The target is a glyoxalase from Tenacibaculum.

Target sequence: MDNKKLSIRPALNLSSTIPIEDFQNRTLRPILKLQHSFILQMAAFFCSKQKVALSNIKEKEYEKVIAGILKKNIPSRNQLIGGIVGHFTVSEFLFYEKHDTEINKRILAMIEKKIRENQLAIKKIKQTNHDNSTKN

Starting minibinder sequence: DEEEEEDEEEEELLEKLFELFDQLDKVWYKLYDAQNSDNEDDDEEEAEYLKEYQELWREVQEIYEELDELQ

Predicted complex (target, then binder):
């Protein structure tokens, strides 16, 4: 942290901004960062509700867990997307209305990546939630 | 059976779309690094990455259109 030459991170300067691309960078990326813990908690919750075991799970088996949360269980998918959309300002929501099909797929991809990359954290959350439930 | 075939086609398209999004993210960070570099040689790299970025977005738009047709 002693290097004063580290660049300040400005917005990427693209001479031709694609509206959905700009929306993902200005709106979705910050909200996905804000909702990191929410996404992991919800993933662990859905695994517990569906009695999915995460112990010693292999990558291919975990891919099926992710598909179960995001493709086969429509309520869980919609709750996760809703947790992102709920943070939009009115003006962000109006833009979203024009492109909701595309933006929902982008949100889903970002959520999928987060769940895929945080398997150990989700496993730990699920175990902790189970222990607290049985003690109460 | 028709529902099963649509699910497989949609799944393949979504798989490709998610791969394209991963590639877009990687190129986006390369563009950011090139634009904020003090090295003038990075201007040529920036142009190359911008071309790649624009091509990936075209592929994304094609997948969006294909997914829209399945509905």
């Amino acid at each position: 942290m002693d290097n004063k030459k580290l660049s300040i991170r400005p917005a990427l300067n693209l001479s031709s901004t694609i509206p959905i691309e700009d929306f993902q960078n200005r709106t979705l990326r910050p909200i996905l960062k804000l909702q990191h813990s929410f996404i992991l908690q919800m993933a662990a919750f859905f695994c517990s509700k569906q009695k999915v075991a995460l112990s010693n799970i292999k990558e291919k088996e975990y891919e099926k867990v992710i598909a179960g949360i995001l493709k086969k269980n429509i309520p869980s998918r919609n709750q996760l997307i809703g947790g992102i959309v709920g943070h939009f300002t009115v003006s962000e929501f109006l833009f979203y209305e024009k492109h909701d099909t595309e933006i929902n797929k982008r949100i889903l991809a970002m959520i999928e990546k987060k769940i895929r990359e945080n398997q150990l954290a989700i496993k730990k959350i699920k175990q902790t939630n189970h222990d607290n439930s049985t003690k109460n | 059976d028709e529902e099963e075939e649509e699910d497989e086609e949609e799944e393949e398209l979504l798989e490709k779309l998610f791969e394209l999004f991963d590639q877009l993210d990687k190129v986006w960070y390369k563009l950011y690094d090139a634009q904020n570099s003090d090295n003038e040689d990075d201007d040529e790299e920036e142009a190359e990455y911008l071309k790649e970025y624009q091509e990936l977005w075209r592929e994304v738009q094609e997948i969006y259109e294909e997914l829209d047709e399945l509905q």

All structures and binding outcomes described here are computed, not measured.

## Mutant 1: positions 28 and 61

The first mutant is Trp28→Tyr/Gln61→Met. In the binder's first helix, Trp28 rests against the target's Leu12 and Asn25, while Gln61, in the second helix, has no consistent partner.

Predicted affinity is much higher, and this mutant becomes the current lead. Tyr28 keeps both contacts and adds target Arg29, Met61 reaches target Ile18, and binder Phe18 loses touch with target Glu112. A ring against an arginine and a methionine against an isoleucine are both plausible gains, but neither replacement can be credited alone.

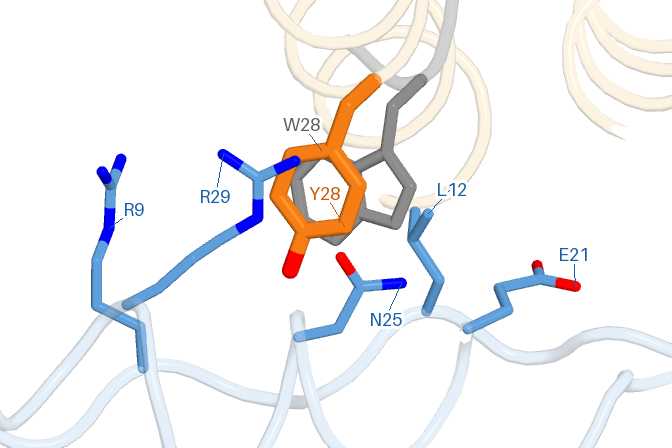
Trp28→Tyr near target Leu12, Asn25 and Arg29, with the old side chain in gray, the new one in orange and target residues in blue. Dashes in these pictures mark polar contacts in a single prediction; the discussion ignores those that don't recur across predictions.

## Mutant 2: position 31

Leu31→Gln alters a first-helix residue that lies against the target's Leu12.

The replacement is expected to reduce affinity, so it is dropped. Gln31 only grazes target Leu12 and Leu14. Its polar amide is probably a poorer match for these hydrocarbon side chains than leucine is.

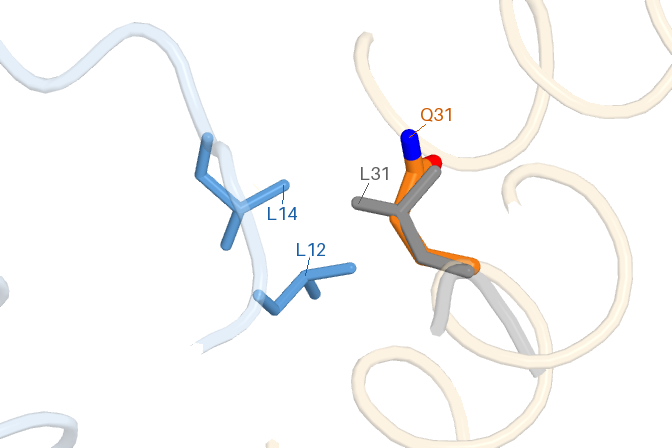
Leu31→Gln with target Leu12 and Leu14.

## Mutant 3: position 50

Leu50→Val shortens a second-helix side chain that makes only glancing contact with target Leu14.

Predicted binding is essentially unchanged, and the current lead stays. Val50 brushes the same leucine just as lightly, which suggests that this position contributes little with either residue.

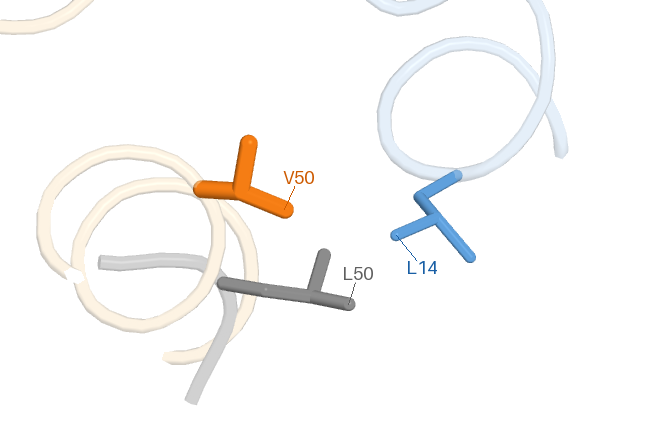
Leu50→Val beside target Leu14.

## Mutant 4: position 17

Leu17, in the binder's first helix, leans on target Lys105. Leu17→Asp puts a negative charge in its place.

Predicted binding is far weaker, with no reliable model of the complex, and the mutant is discarded. Aspartate may look like a natural partner for lysine, but most of a lysine side chain is hydrocarbon. Leucine probably covers that stem in a way a short, charged residue cannot.

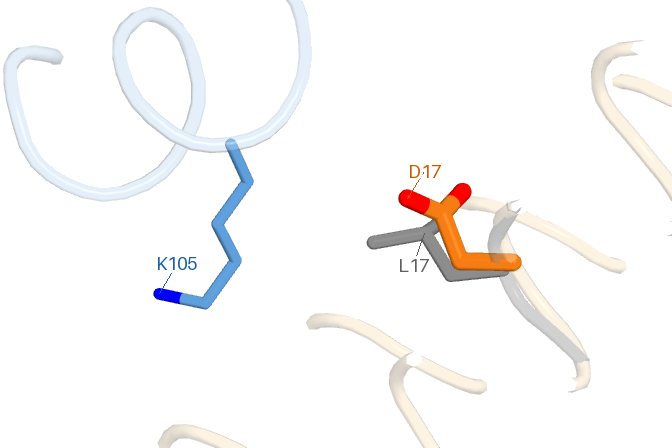
Leu17→Asp, overlaid on the earlier design's pose, with target Lys105.

## Mutant 5: position 64

Tyr64→Lys replaces a second-helix ring that sits against target Glu102 and hydrogen bonds to both that residue's backbone and target Gln24.

Predicted affinity is much lower, so Tyr64 stays. The mutant cannot be placed on the target with confidence. One possible cause is that lysine brings a positive charge close to the target's Lys105 and Arg106.

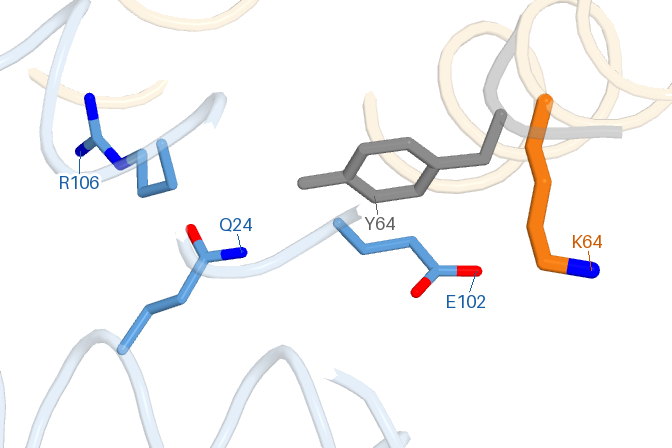
Tyr64→Lys, overlaid on the earlier design's pose, with target Gln24, Glu102 and Arg106.

## Mutant 6: position 21

Phe21→Gly removes a first-helix side chain that nestles against target Arg106 and Ala109.

This is expected to reduce affinity sharply, and it is not kept. No dependable binding arrangement emerges. Glycine presumably leaves a gap where the ring covered the alanine and the arginine's stem, and its flexibility may also loosen the helix.

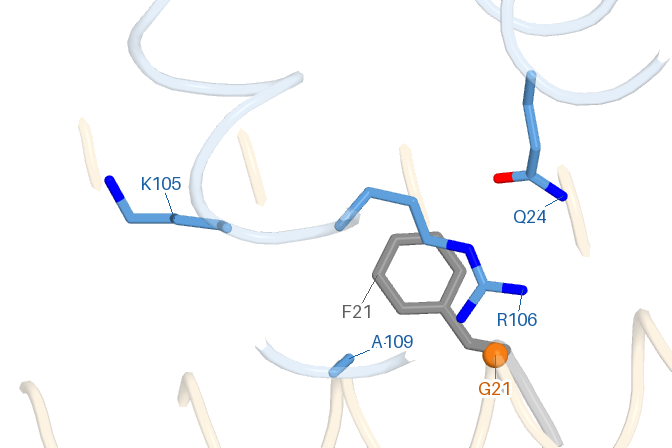
Phe21→Gly with target Gln24, Lys105, Arg106 and Ala109.

## Mutant 7: positions 17 and 35

Leu17→Met/Gln35→Arg changes two sites on the first helix. Leu17 contacts target Lys105, and Gln35 touches target Asn13 while hydrogen bonding to its backbone.

Predicted binding is reduced, and neither replacement goes forward. Met17 still meets Lys105. Arg35 retains the backbone hydrogen bond but no longer lies against Asn13, and binder Leu31 comes away from target Leu12. Looser packing at this end of the helix may be the cause, though the methionine could contribute too.

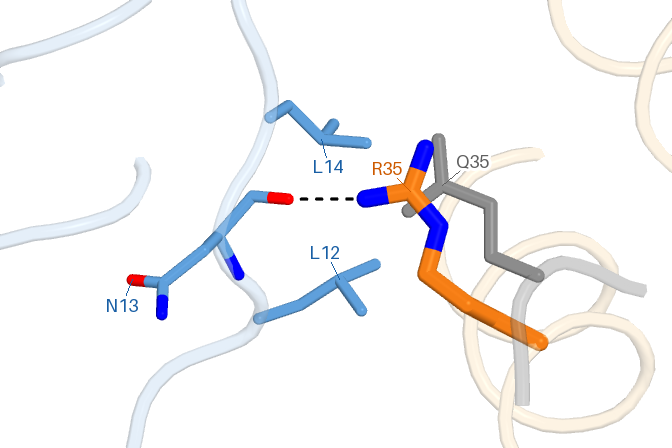
Gln35→Arg with target Leu12, Asn13 and Leu14.

## Mutant 8: position 57

In Trp57→Tyr, the residue replaced is a second-helix tryptophan pressed against target Glu21 and Gln24.

The current lead stands, because predicted binding is much weaker. The mutant's position on the target is uncertain. Tyrosine is still aromatic, but its single ring probably cannot cover the surface spanned by tryptophan's two.

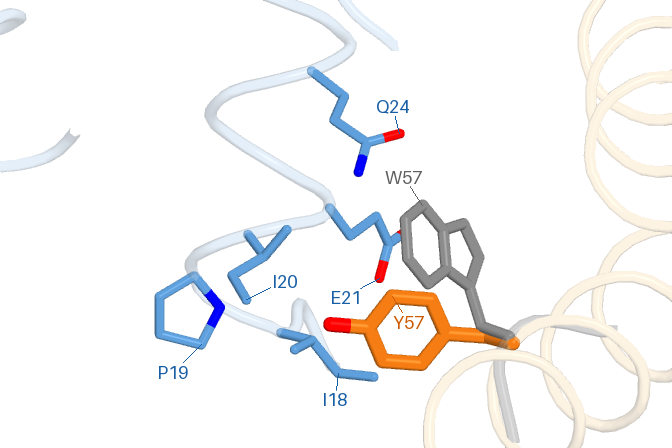
Trp57→Tyr, overlaid on the earlier design's pose, with target Ile18, Ile20, Glu21 and Gln24.

## Mutant 9: position 64

Tyr64→Asn puts a short amide in place of the binder ring that contacts target Glu102 and Gln24.

Predicted affinity is far lower, and the replacement is set aside. Asn64 still touches Glu102 and hydrogen bonds to target Lys105, but both of the tyrosine's hydrogen bonds are gone. Elsewhere, binder Glu15 and Asp22 gain salt bridges to target Lys71 and Lys113, binder Phe18 regains target Glu112, and binder Leu14 leaves Lys105. This mix of gains and losses does not explain so large a drop.

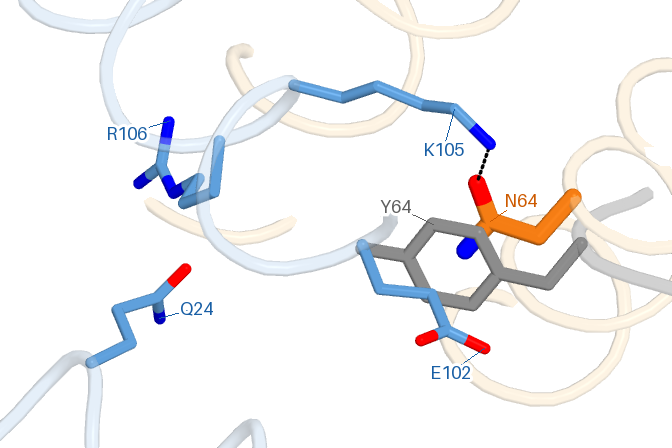
Tyr64→Asn with target Gln24, Glu102, Lys105 and Arg106.

## Mutant 10: positions 17 and 18

Leu17→Asn/Phe18→Leu alters neighbors on the first helix. Leu17 rests on target Lys105, and Phe18 on target Leu108 and Ala109.

Together they are expected to reduce affinity greatly, so both are dropped. There is no trustworthy model of this complex. Making one side chain polar and shrinking the other probably erodes a shared hydrophobic patch, although their separate effects are unknown.

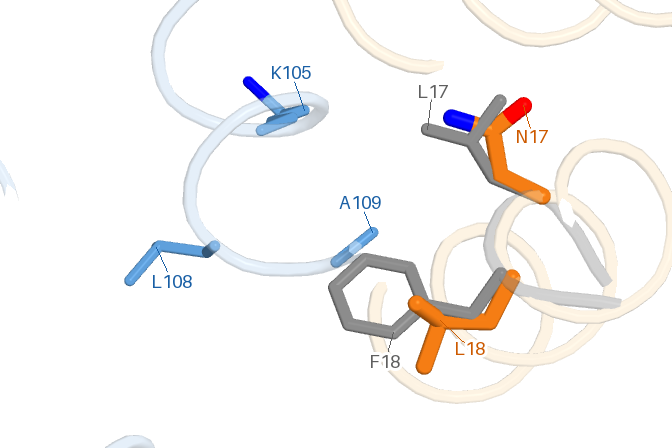
Leu17→Asn/Phe18→Leu, overlaid on the earlier design's pose, with target Lys105, Leu108 and Ala109.

## Mutant 11: position 36

Asn36→Tyr places a ring on the first helix, at a position with no lasting target contact.

Predicted affinity stays about the same, and Asn36 is retained. Tyr36 does lie against target Arg9 and Pro10, and it hydrogen bonds to the backbone of Pro10 and Ala11. Additional contacts need not bring a net gain, perhaps because groups at an interface's edge are already well satisfied by water.

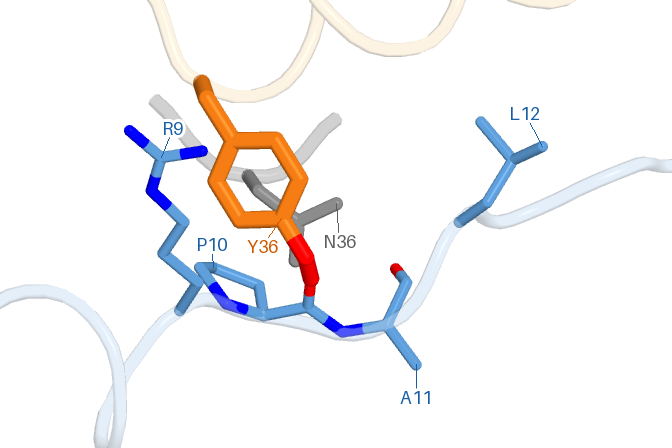
Asn36→Tyr with target Arg9, Pro10, Ala11 and Leu12.

## Mutant 12: position 64

Tyr64→Ser exchanges the binder's ring, with its hydrogen bonds to target Gln24 and the Glu102 backbone, for a small hydroxyl side chain.

Predicted binding is improved, and this mutant takes over as the current lead. The binder shifts, and Ser64 sits against target Lys105, hydrogen bonding to it through both backbone and side chain. Binder Phe18 regains target Glu112, and binder Asp22 pairs with target Lys113, though it also nears the like-charged Glu117. Binder Leu14, Tyr32 and Tyr53 lose contacts with target Lys105, Leu12 and Asn25, respectively.

Asparagine here also bonded to Lys105, so a hydrogen bond alone is not the explanation. Serine's smaller size may let the helices settle into a closer fit.

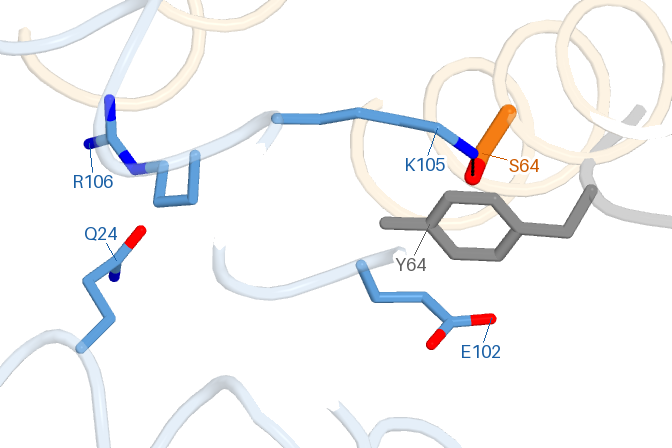
Tyr64→Ser with target Gln24, Glu102, Lys105 and Arg106.

## Mutant 13: positions 21 and 28

Phe21→Leu/Tyr28→Ala replaces two first-helix rings. Phe21 covers target Arg106 and Ala109, while Tyr28 lies along target Asn25 and Arg29.

Predicted binding is drastically reduced, and the Ser64 design remains the current lead. The mutant finds no convincing placement. Both rings border arginines, whose flat ends and long stems suit aromatic partners, so lost packing is a likely cause. The pair does not show which loss matters more.

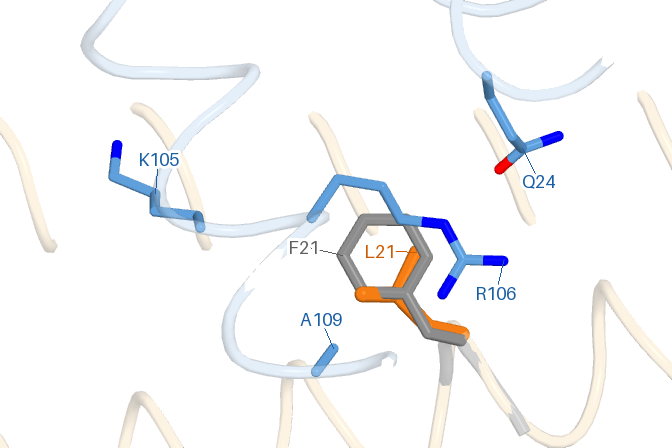
Phe21→Leu, overlaid on the earlier design's pose, with target Gln24, Lys105, Arg106 and Ala109.

## Mutant 14: positions 28 and 53

Tyr28→Leu/Tyr53→Phe changes one tyrosine on each helix. Tyr28 contacts target Asn25 and Arg29. Tyr53 touches target Leu14 and Glu21 and hydrogen bonds to the glutamate.

The pair is rejected, as predicted affinity is much lower. The modelled complex is too uncertain to read contacts from. Phenylalanine lacks the hydroxyl needed to bond to Glu21, and leucine offers Arg29 no ring, so either or both could be responsible.

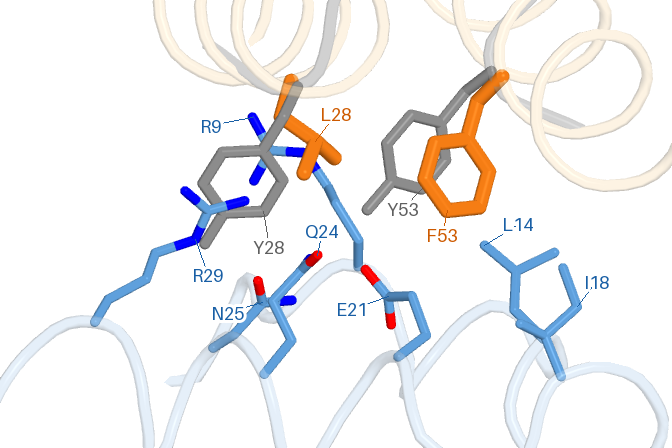
Tyr28→Leu/Tyr53→Phe, overlaid on the earlier design's pose, with target Leu14, Glu21, Asn25 and Arg29.

## Mutant 15: positions 36 and 57

Asn36→Gln/Trp57→Tyr combines a site that has no regular partner with one that now spans target Ile18, Ile20, Glu21 and Gln24.

Predicted binding is far weaker, and the current lead is kept. Gln36 finds no partner either, and Tyr57 holds only Ile18. As the binder moves, its Leu31 meets target Leu14 and its Met61 meets target Glu102, while its Gln54 leaves Leu14. The smaller ring is the likelier cause, given its earlier result.

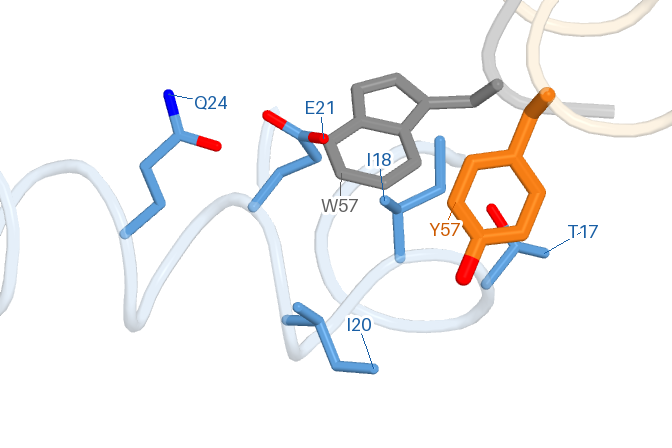
Trp57→Tyr with target Thr17, Ile18, Ile20, Glu21 and Gln24.

## Mutant 16: position 57

Trp57→Tyr is now made alone in the Ser64 design, again replacing the ring that spans target Ile18, Ile20, Glu21 and Gln24.

Predicted affinity is far lower, so tryptophan stays. Tyr57 reaches only Ile18 and Glu21, and the binder shifts. Binder Tyr29 gains a hydrogen bond to target Arg29, but binder Asp25 loses its salt bridge to target Arg106, and Gln54 again leaves target Leu14. This replacement is enough to cause a large drop, suggesting that tryptophan's breadth holds the binder in position.

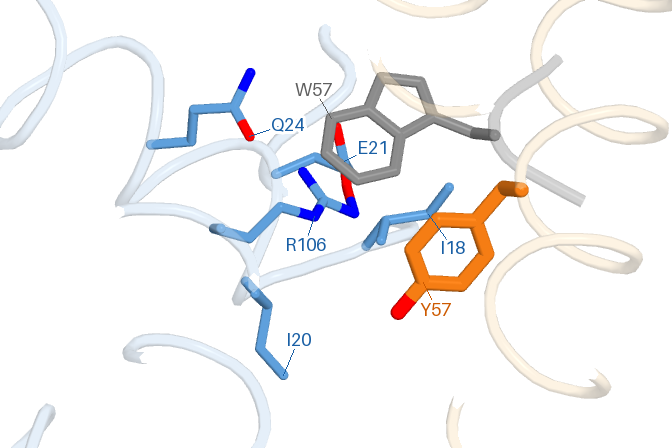
Trp57→Tyr with target Ile18, Ile20, Glu21, Gln24 and Arg106.

## Mutant 17: position 54

Gln54→Leu introduces a hydrophobic residue where the second helix meets target Leu14.

It is expected to reduce affinity severely and is not carried forward. No well-defined complex results. Leucine against leucine sounds favorable, and the contacts do not explain the loss, though glutamine's slender, polar-tipped side chain may fit this space better.

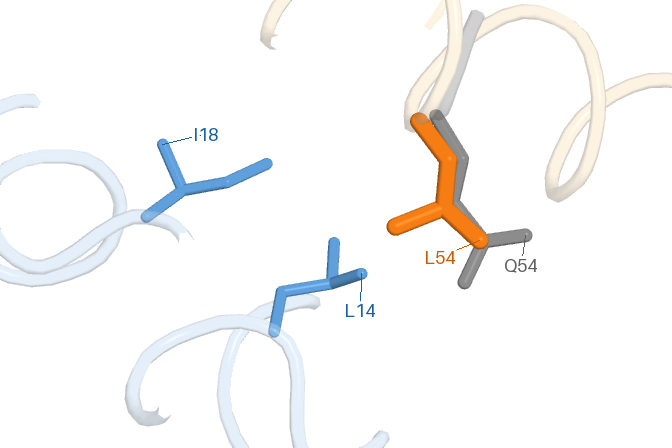
Gln54→Leu, overlaid on the earlier design's pose, with target Leu14 and Ile18.

## Mutant 18: positions 11 and 54

In Glu11→Gln/Gln54→Tyr, first-helix Glu11 starts out lying against target Lys72 in a salt bridge, and Gln54 touches target Leu14.

Predicted binding is greatly reduced, leaving the current lead in place. The binder's placement is unresolved. Neutral glutamine cannot maintain the salt bridge, and tyrosine may fit position 54 poorly, as leucine seems to. The two effects cannot be separated.

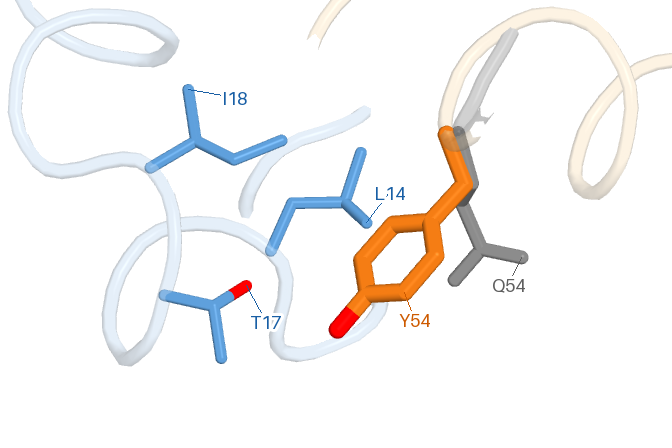
Gln54→Tyr, overlaid on the earlier design's pose, with target Leu14, Thr17 and Ile18.

## Mutant 19: position 68

Asp68→Leu removes a second-helix charge that forms a salt bridge with target Lys105 but also sits near the negatively charged target Glu102.

Predicted affinity is much lower, and Asp68 is kept. The mutant yields no credible bound structure. The attraction to Lys105 probably outweighs any repulsion from Glu102, and leucine is a poor match for such charged surroundings.

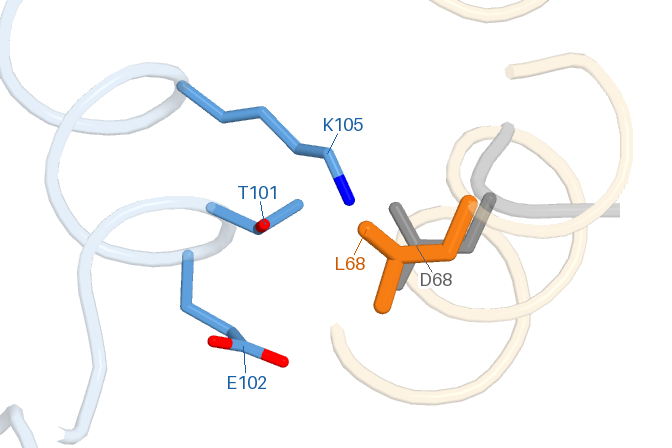
Asp68→Leu, overlaid on the earlier design's pose, with target Thr101, Glu102 and Lys105.

## What the predictions favor

The best design is mutant 12, which carries Trp28→Tyr/Gln61→Met/Tyr64→Ser. Its interface is modelled with confidence, and its predicted affinity is much higher than that of the starting design.

Final sequence: DEEEEEDEEEEELLEKLFELFDQLDKVYYKLYDAQNSDNEDDDEEEAEYLKEYQELWREVMEISEELDELQ

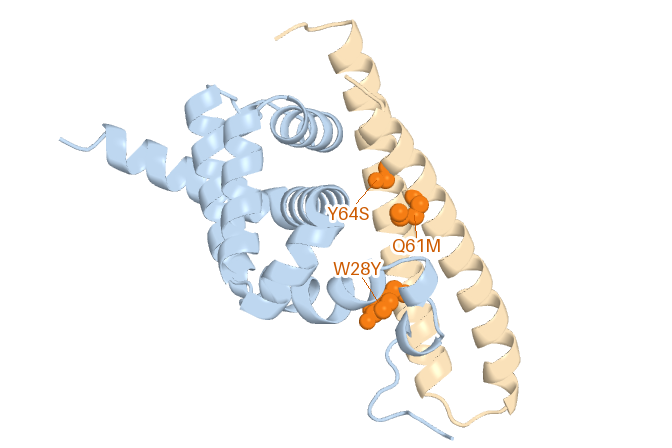
The whole final complex, with the target in pale blue, the binder in pale orange and the side chains that differ from the start as orange spheres.

On the binder's first helix, the predictions favor hydrophobic side chains: Leu17 against target Lys105, Phe21 against target Arg106 and Ala109, and leucine over glutamine at position 31. Phe18 near target Leu108 and Tyr28 near target Arg29 also appear suitable, though they were changed only in pairs, and Tyr28 shares its credit with Met61.

On the second helix, they favor tryptophan at 57 across target Ile18, Ile20, Glu21 and Gln24, glutamine at 54 beside target Leu14, and probably Tyr53 bonded to Glu21. Around target Lys105, they prefer a small serine at 64 and a negative charge at 68. Other acidic binder residues, at 10, 11, 15, 22 and 25, pair with the target's lysines and arginines in the final model, though none was tested alone.

The changes to avoid are shrinking the rings at 21 and 57, putting a short polar residue at 17, using lysine or asparagine at 64, and placing leucine at 54 or 68. Tyrosine at 36 and valine at 50 make little predicted difference. Overall, this target appears to want its charged side chains met in two ways, with hydrophobic packing along their stems and complementary groups at their tips.